# A nanobody against a recombinase domain-containing protein

The surface this nanobody covered was mostly helical, with a phenylalanine and a loop tryptophan lying among lysine and arginine side chains. It belonged to a recombinase domain-containing protein, of which the sequence here may be a single domain.

Target sequence: MEAATEAILQFLVNKRYIGRRHFPEKKLISSRTKWLSKEERRAFEKEYKTLLSENYLTRTKKRTGKGTEWHIALNPRKIREIYEVL

Starting nanobody sequence: EVQLVESGGRLVRTGGSLRLSCAASGFTFSDSDMGWFRQAPGKEREVVAAIYASDGTTTHASFVKGRFTISRDNAKNTVYLQMNSLKPEDTAVYYCAAYVKSPYYPGVEIRYWGQGTQVTVSS

Computed backbone of the complex, before any changes:
């Protein structure tokens, strides 16, 4: 598991963004990927797409003052699998 | 003025241990994400470890995982890198880095570097 993916999942667990409680996706990804090289970023992006397609994360669009932004939470049906890899 | 001052780099034998320190000043340390980078001669600077202010999460590059540990002490405005099981390939200048929130541009962070501290691991 990529370090940035682990940092994102750990944040969502630590702050309890599970189920209906969502956090701005762009803000979290930006914060946790700022240290990465281009190659590490590509590896992270590939792994992150898999988390979405396999429903480890849930995503919702939310209107804000800056337009529409995606927000994410951990899927409660996947929590045990997430804990096993953290 | 933002300042990051690394210390603790020295010559050590393979298998040895070393603790680096980075004293920070001139910004709100407890709100800033911190990291350690390294640069060996002729190579690009690479991230070693990072620690996130929002939740205390740490990350470590795969090449140091299990051997190095980043930590911070907000009371002392200091970030540390504990380096165990050192190898000759860990020989590099180690840099402390901080992402500091801009006082002039909301939502912008500026990355600052220390001067670096030399770590040399002999066979």
């Amino acid at each position: 598991m990529e370090a940035a993916t682990e940092a994102i999942l750990q944040f969502l667990v630590n702050k309890r963004y599970i189920g209906r409680r969502h956090f701005p996706e762009k803000k979290l990804i930006s914060s946790r990927t700022k240290w990465l090289s281009k190659e590490e970023r590509r590896a992270f992006e590939k792994e992150y797409k898999t988390l979405l397609s396999e429903n480890y994360l849930t995503r919702t669009k939310k209107r804000t003052g800056k337009g529409t932004e995606w927000h994410i939470a951990l899927n409660p049906r996947k929590i045990r699998e997430i804990y096993e890899v953290l | 003025e933002v300042q990051l001052v690394e210390s603790g780099g020295r010559l050590v034998r393979t298998g040895g241990s070393l603790r680096l320190s980075c004293a920070a000043s001139g910004f709100t340390f407890s709100d800033s994400d911190m990291g350690w980078f390294r640069q060996a001669p002729g190579k690009e600077r690479e991230v070693v470890a990072a620690i996130y202010a929002s939740d205390g999460t740490t990350t470590h590059a795969s090449f140091v995982k299990g051997r190095f540990t980043i930590s911070r002490d907000n009371a002392k405005n200091t970030v540390y890198l504990q380096m165990n099981s050192l190898k000759p390939e860990d020989t590099a200048v180690y840099y402390c880095a901080a992402y500091v929130k801009s006082p002039y541009y909301p939502g912008v962070e500026i990355r600052y570097w220390g001067q670096g501290t030399q770590v040399t691991v002999s066979s």

All structures and binding outcomes described here were computed, and none was measured. In each round a script made one mutation in the template, meaning the best design so far. Residues are numbered sequentially along each chain, without an antibody numbering scheme.

## The CDR2 loop and the surroundings of target Trp35

Round 1 made Ser54→Gly in the binder's CDR2. The serine had hydrogen-bonded to target Arg32 and made a backbone hydrogen bond with target Lys15. On evaluation, this binder was predicted to bind more weakly than the template. It could not be placed reliably on the target, so its contacts were unknown, but losing the hydroxyl that engaged the arginine was a plausible cost.

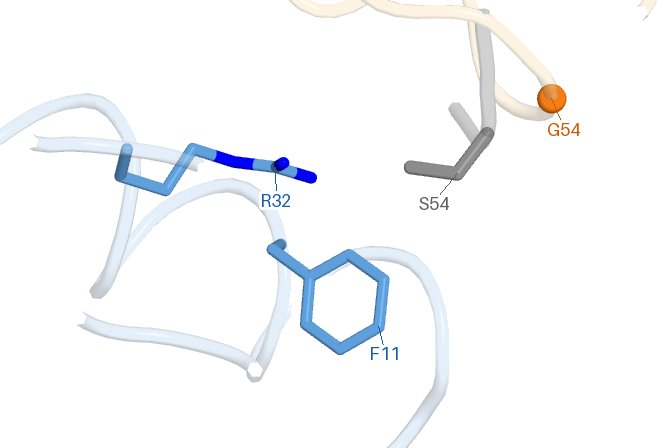
Binder Ser54→Gly, with the old residue in gray, the new one in orange, and target Phe11 and Arg32 in blue. The close-ups each come from a single predicted structure, whose polar contacts are dashed; the text goes by what most predictions agree on, which may be fewer bonds.

Round 2 made Gly35→Leu in CDR1, where the glycine had only grazed target Trp35 (the shared number is a coincidence). The mutation rendered the binder far less sticky toward the target in the prediction. No dependable arrangement of the complex emerged. Leucine may have needed more room than was available beside the tryptophan.

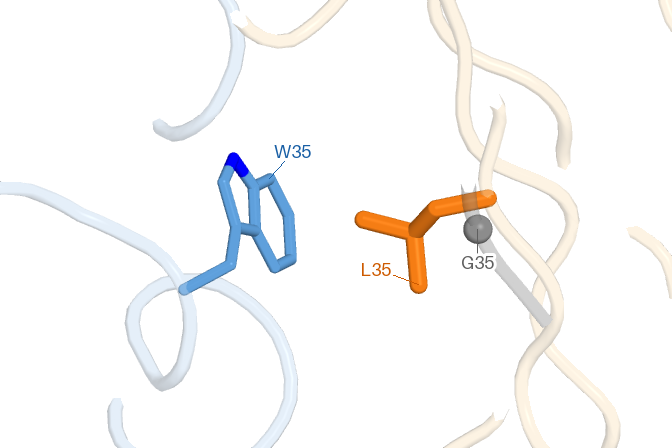
Binder Gly35→Leu beside target Trp35.

Round 3 tried Ser54→Pro, replacing the serine that bonded to target Lys15 and Arg32. Predicted affinity went down, and the binder's placement was uncertain. Proline, like glycine, has no hydroxyl to offer the arginine, and its ring may also have constrained the loop unfavorably.

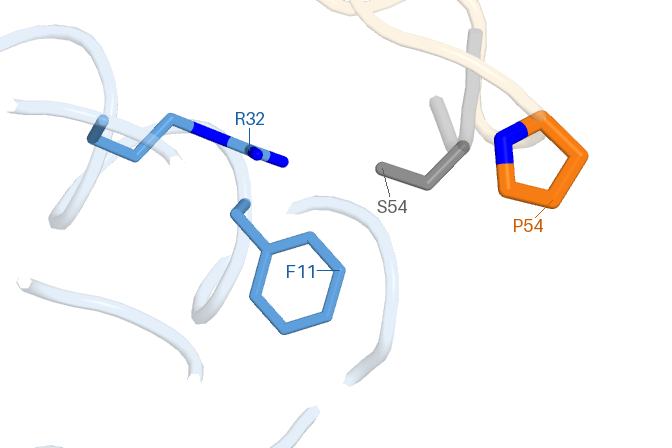
Binder Ser54→Pro with target Phe11 and Arg32.

Round 4 made Tyr52→Gln in CDR2. The tyrosine had rested against target Ala7, Arg32 and Trp35, and hydrogen-bonded to that tryptophan. Relative to the template, the mutation was predicted to strongly disfavor complex formation. There was no trustworthy structure to inspect, but since glutamine can still form hydrogen bonds, the missing aromatic ring was the likelier problem.

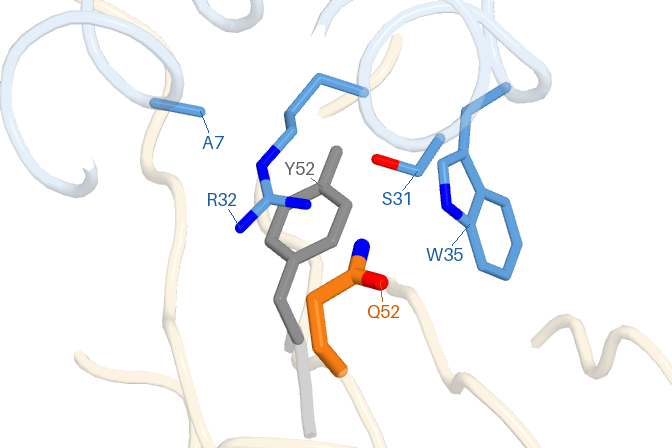
Binder Tyr52→Gln among target Ala7, Ser31, Arg32 and Trp35.

Round 5 made Asp55→Asn, also in CDR2. The aspartate had lain against target Phe11, with a hydrogen bond to target Asn14 and a salt bridge to target Arg32. With asparagine, computed binding came out weaker than for the template, and the new contacts could not be assigned. Asparagine has nearly the same shape but no charge, which suggested that the salt bridge mattered.

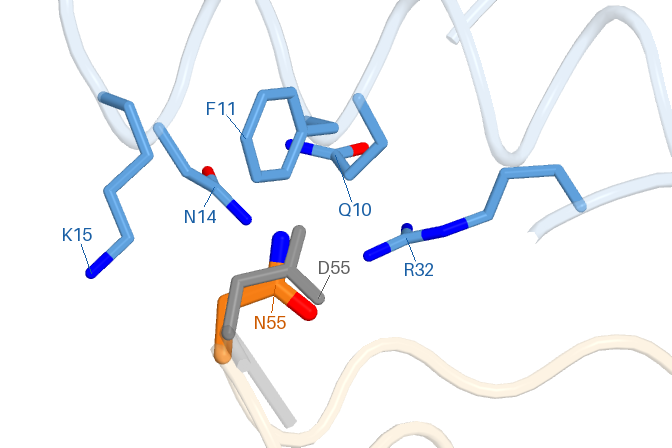
Binder Asp55→Asn, laid onto the template's pose, with target Phe11, Asn14 and Arg32.

Round 6 tried Tyr52→Val, exchanging the ring that met target Ala7, Arg32 and Trp35 for a small branched side chain. Once the binder acquired it, the complex was expected to be much less stable. The model settled on no clear binding geometry. Valine was probably too short to span the surface the tyrosine had covered.

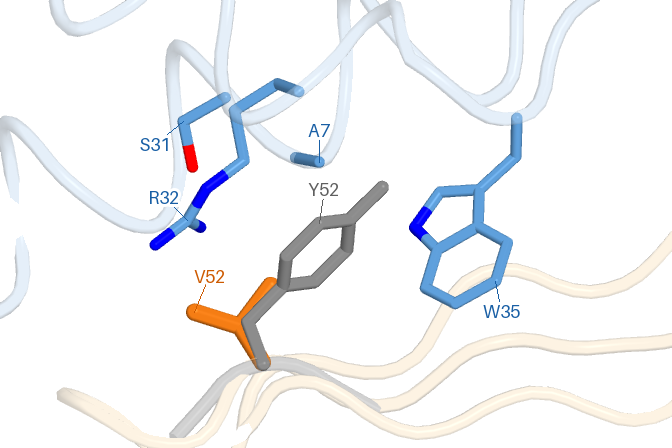
Binder Tyr52→Val, superposed on the template's pose, with target Ala7, Ser31, Arg32 and Trp35.

## CDR3 against target Lys34 and Trp35

Round 7 made Tyr99→Trp in the binder's CDR3. The tyrosine had leaned on target Lys34 and Trp35 and hydrogen-bonded to the lysine's backbone. When evaluated, this binder was predicted to hold the target more weakly than the template did. Its position was left in doubt. Tryptophan is bulkier and lacks tyrosine's hydroxyl, so either crowding or loss of the backbone bond could have been responsible.

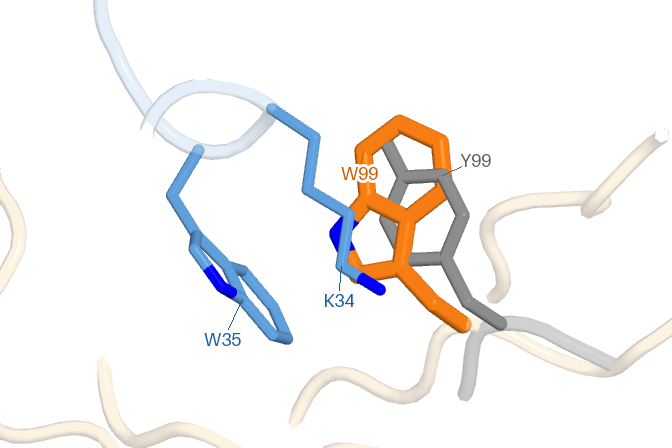
Binder Tyr99→Trp next to target Lys34 and Trp35.

## CDR2 around target Arg32

Round 8 tried Asp55→Glu, lengthening the acidic side chain that touched target Phe11, Asn14 and Arg32. This made the modelled binder less sticky, and no reliable complex was obtained. Because the charge was preserved, the result suggested that the carboxylate also had to sit at a particular distance from the backbone.

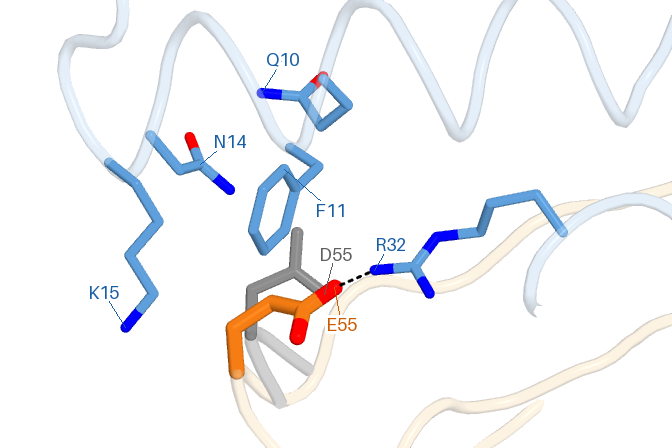
Binder Asp55→Glu with target Gln10, Phe11, Asn14, Lys15 and Arg32.

Round 9 made Asp55→Lys, reversing the charge of the residue that paired with target Arg32. Predicted affinity fell sharply. Although the contacts could not be read, repulsion from target Arg32 and nearby Lys15 would explain why lysine fared worse than asparagine or glutamate.

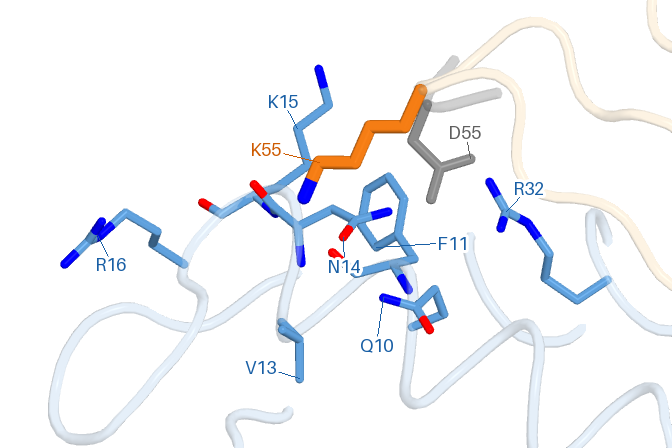
Binder Asp55→Lys, laid onto the template's pose, with target Phe11, Asn14, Lys15, Arg16 and Arg32.

Round 10 tried Tyr52→Leu, putting an aliphatic side chain where the ring had contacted target Ala7, Arg32 and Trp35. Compared with the template, still the starting design, the mutation seemed to disfavor the computed complex heavily. No convincing placement was found. Together with glutamine and valine, leucine suggested that neither polarity nor hydrophobicity could stand in for a broad, flat ring.

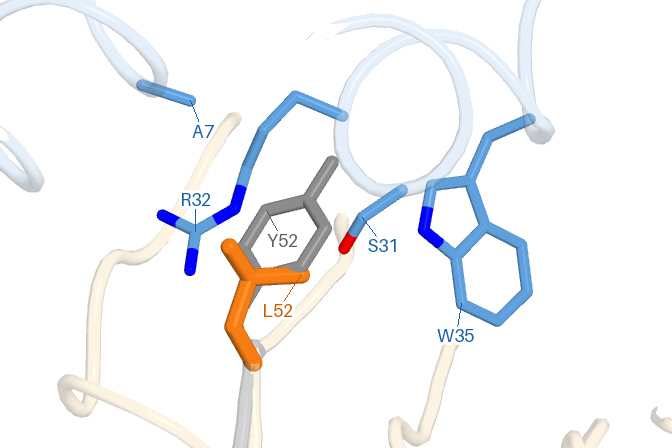
Binder Tyr52→Leu, superposed on the template's pose, with target Ala7, Ser31, Arg32 and Trp35.

Round 11 made Ser54→Asp, at the serine that hydrogen-bonded to target Arg32 and, through the backbone, to target Lys15. With aspartate, predicted binding came out far stronger than for the template. Asp54 kept the backbone bond, formed a salt bridge with Arg32 and also touched target Phe11. The gain probably came from turning a neutral hydrogen bond into a charged pair, so that binder Asp54 and Asp55 both engaged the arginine. This design became the template.

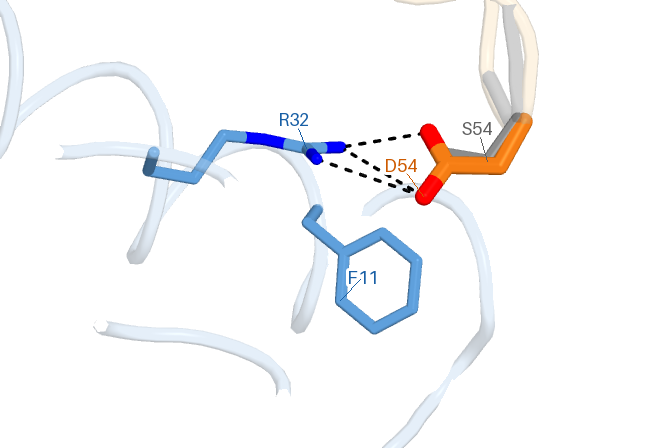
Binder Ser54→Asp with target Phe11 and Arg32.

Round 12 repeated Asp55→Lys, now with Asp54 next door. Asp55 had retained its contacts with target Phe11, Asn14 and Arg32. With the lysine in place, the complex was expected to be much less stable, and its geometry was unresolved. The neighboring acid apparently could not compensate for a positive charge in this basic patch.

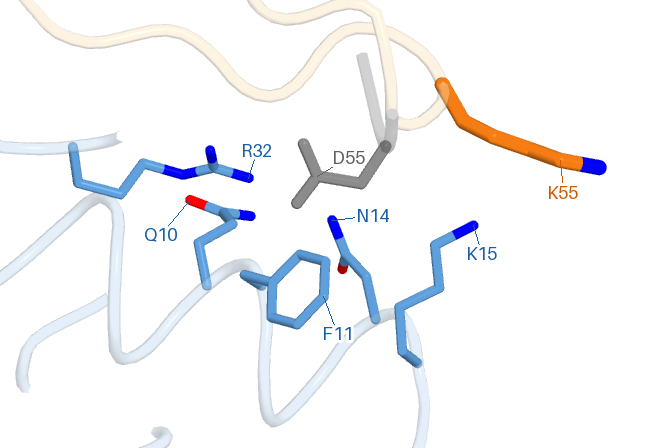
Binder Asp55→Lys with target Gln10, Phe11, Asn14, Lys15 and Arg32.

Round 13 made Asp54→Glu. The aspartate had touched target Phe11, bonded through the backbone to target Lys15 and paired with target Arg32. Evaluation predicted that this binder bound far more weakly than the template. Glu54 still lay against Phe11, but the salt bridge and the backbone bond were gone. As at position 55, an extra methylene seemed to spoil the geometry despite the unchanged charge.

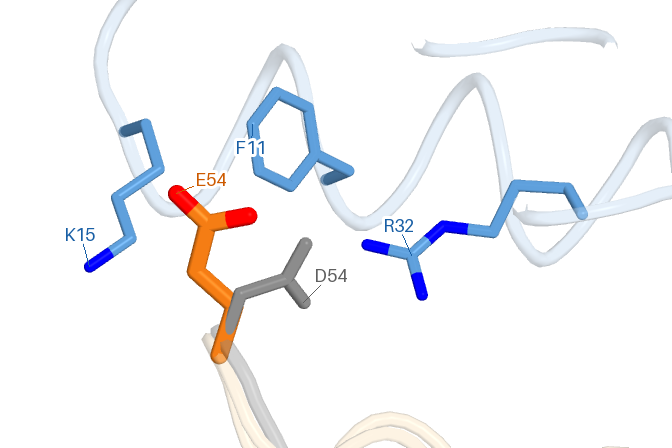
Binder Asp54→Glu with target Phe11, Lys15 and Arg32.

## The binder surface facing target Trp35

Round 14 made Tyr52→Trp. In the current template, the tyrosine had rested on target Arg32 and Trp35. The mutation rendered the binder stickier toward the target in the prediction. Trp52 kept those contacts, reached target Ala7 and hydrogen-bonded to the backbone of target Ser31. Elsewhere, binder Ala97 came against target Trp35, and binder Arg111 gained a hydrogen bond to the backbone of target Lys34.

The indole probably supplied the flat face that glutamine, valine and leucine lacked, over a larger area than tyrosine. The new CDR3 contacts suggested that the binder had also settled a little differently. Trp52 was carried forward with Asp54.

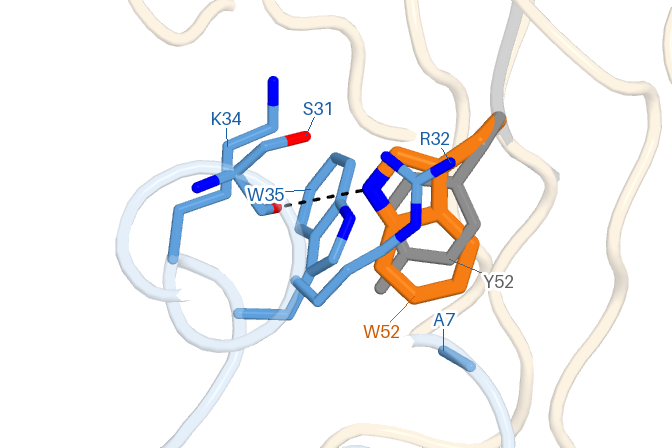
Binder Tyr52→Trp among target Ala7, Ser31, Arg32, Lys34 and Trp35.

Round 15 tried Gly35→Ala, adding a methyl group where the binder had scarcely reached target Trp35. Predicted affinity went up. The alanine now sat against the tryptophan. Given the outcome with leucine, the likely explanation was a small gap that could take a methyl group but not a large branched side chain. Ala35 joined the template.

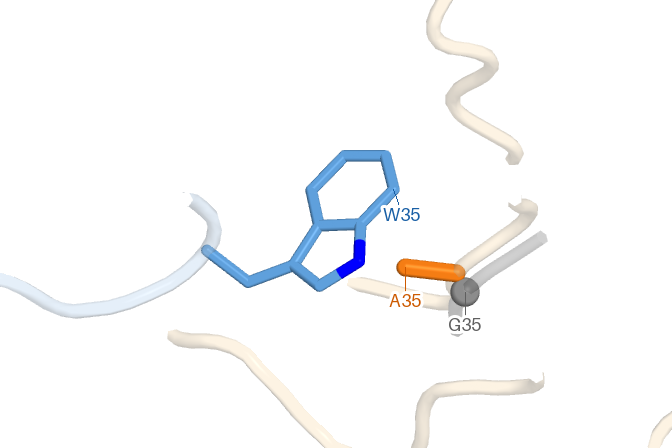
Binder Gly35→Ala beside target Trp35.

## The charged contacts at target Arg32 and Lys34

Round 16 made Asp55→Phe, replacing the acid that touched target Phe11, hydrogen-bonded to target Asn14 and paired with target Arg32. Relative to the template, it was predicted to strongly disfavor complex formation. Phe55 lay against target Asn14 and Lys15, with neither the hydrogen bond nor the salt bridge.

Other binder residues were affected too. Asp54 lost its backbone bond to target Lys15, Thr57 its hydrogen bond to target Asn14, and Asp33 its packing against target Lys34. Besides removing the charge, the bulky ring seemed to have unsettled the wider interface.

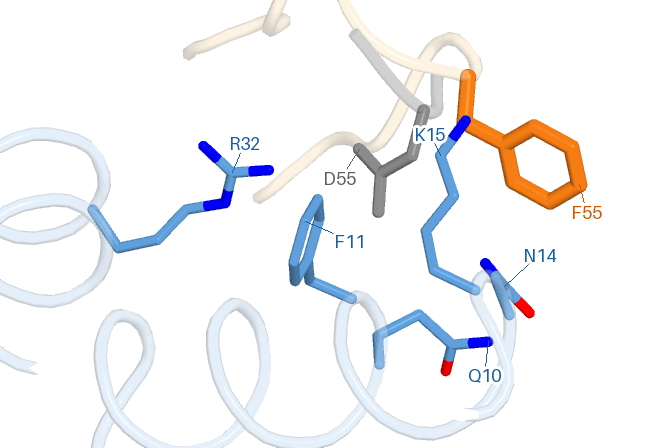
Binder Asp55→Phe with target Gln10, Phe11, Asn14, Lys15 and Arg32.

Round 17 made Asp33→Thr in CDR1. The aspartate had lain alongside target Lys34 and formed a salt bridge with it. With threonine, computed binding came out far weaker than for the template, and the binder could not be positioned with confidence. A neutral side chain cannot make that salt bridge, which was the likely cost, though no other substitution was tried here.

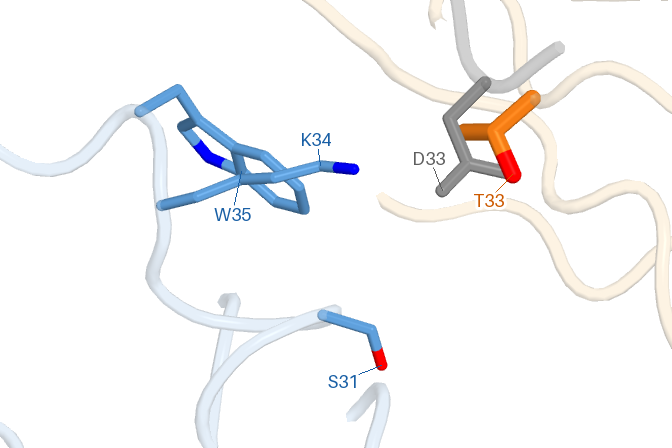
Binder Asp33→Thr with target Ser31, Lys34 and Trp35.

## The whole interface

The best design was the template left by round 15, carrying Gly35→Ala, Tyr52→Trp and Ser54→Asp. It was predicted to bind far better than the starting nanobody, and its interface was modelled with confidence.

Final nanobody sequence: EVQLVESGGRLVRTGGSLRLSCAASGFTFSDSDMAWFRQAPGKEREVVAAIWADDGTTTHASFVKGRFTISRDNAKNTVYLQMNSLKPEDTAVYYCAAYVKSPYYPGVEIRYWGQGTQVTVSS

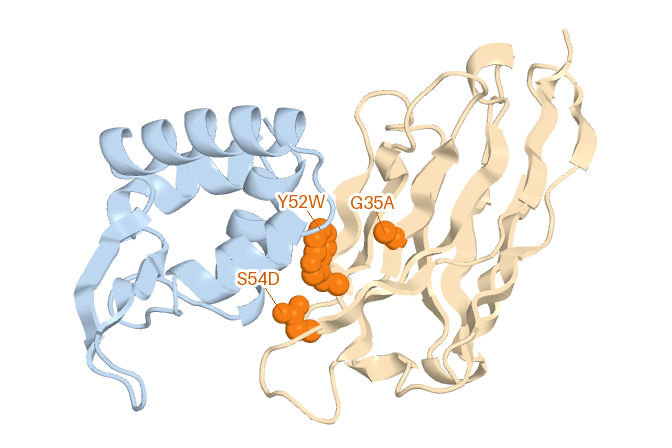
The final complex, with the target in pale blue, the binder in pale orange, and the changed side chains Ala35, Trp52 and Asp54 as orange spheres.

The predictions favored a binder that met the target's positive charges with short acidic side chains. Aspartates at binder positions 54 and 55 paired with target Arg32 while resting on target Phe11, and binder Asp33 paired with target Lys34. Binder Glu109 also paired with that lysine, and Thr57 and Thr59 lay along the target's first helix, but these were never mutated and their importance remained untested.

Around target Trp35, the predictions favored aromatic rings and a close fit. That meant tryptophan at binder position 52, tyrosine over tryptophan at 99, and alanine at 35, with the untested Phe37, Ala50, Ala97 and Arg111 completing the surroundings. They argued against a non-aromatic residue at 52, the bulk of leucine at 35, glycine or proline at 54, the longer glutamate at 54 or 55, and giving up the negative charge at 33 or 55, especially for a positive or bulky side chain at 55.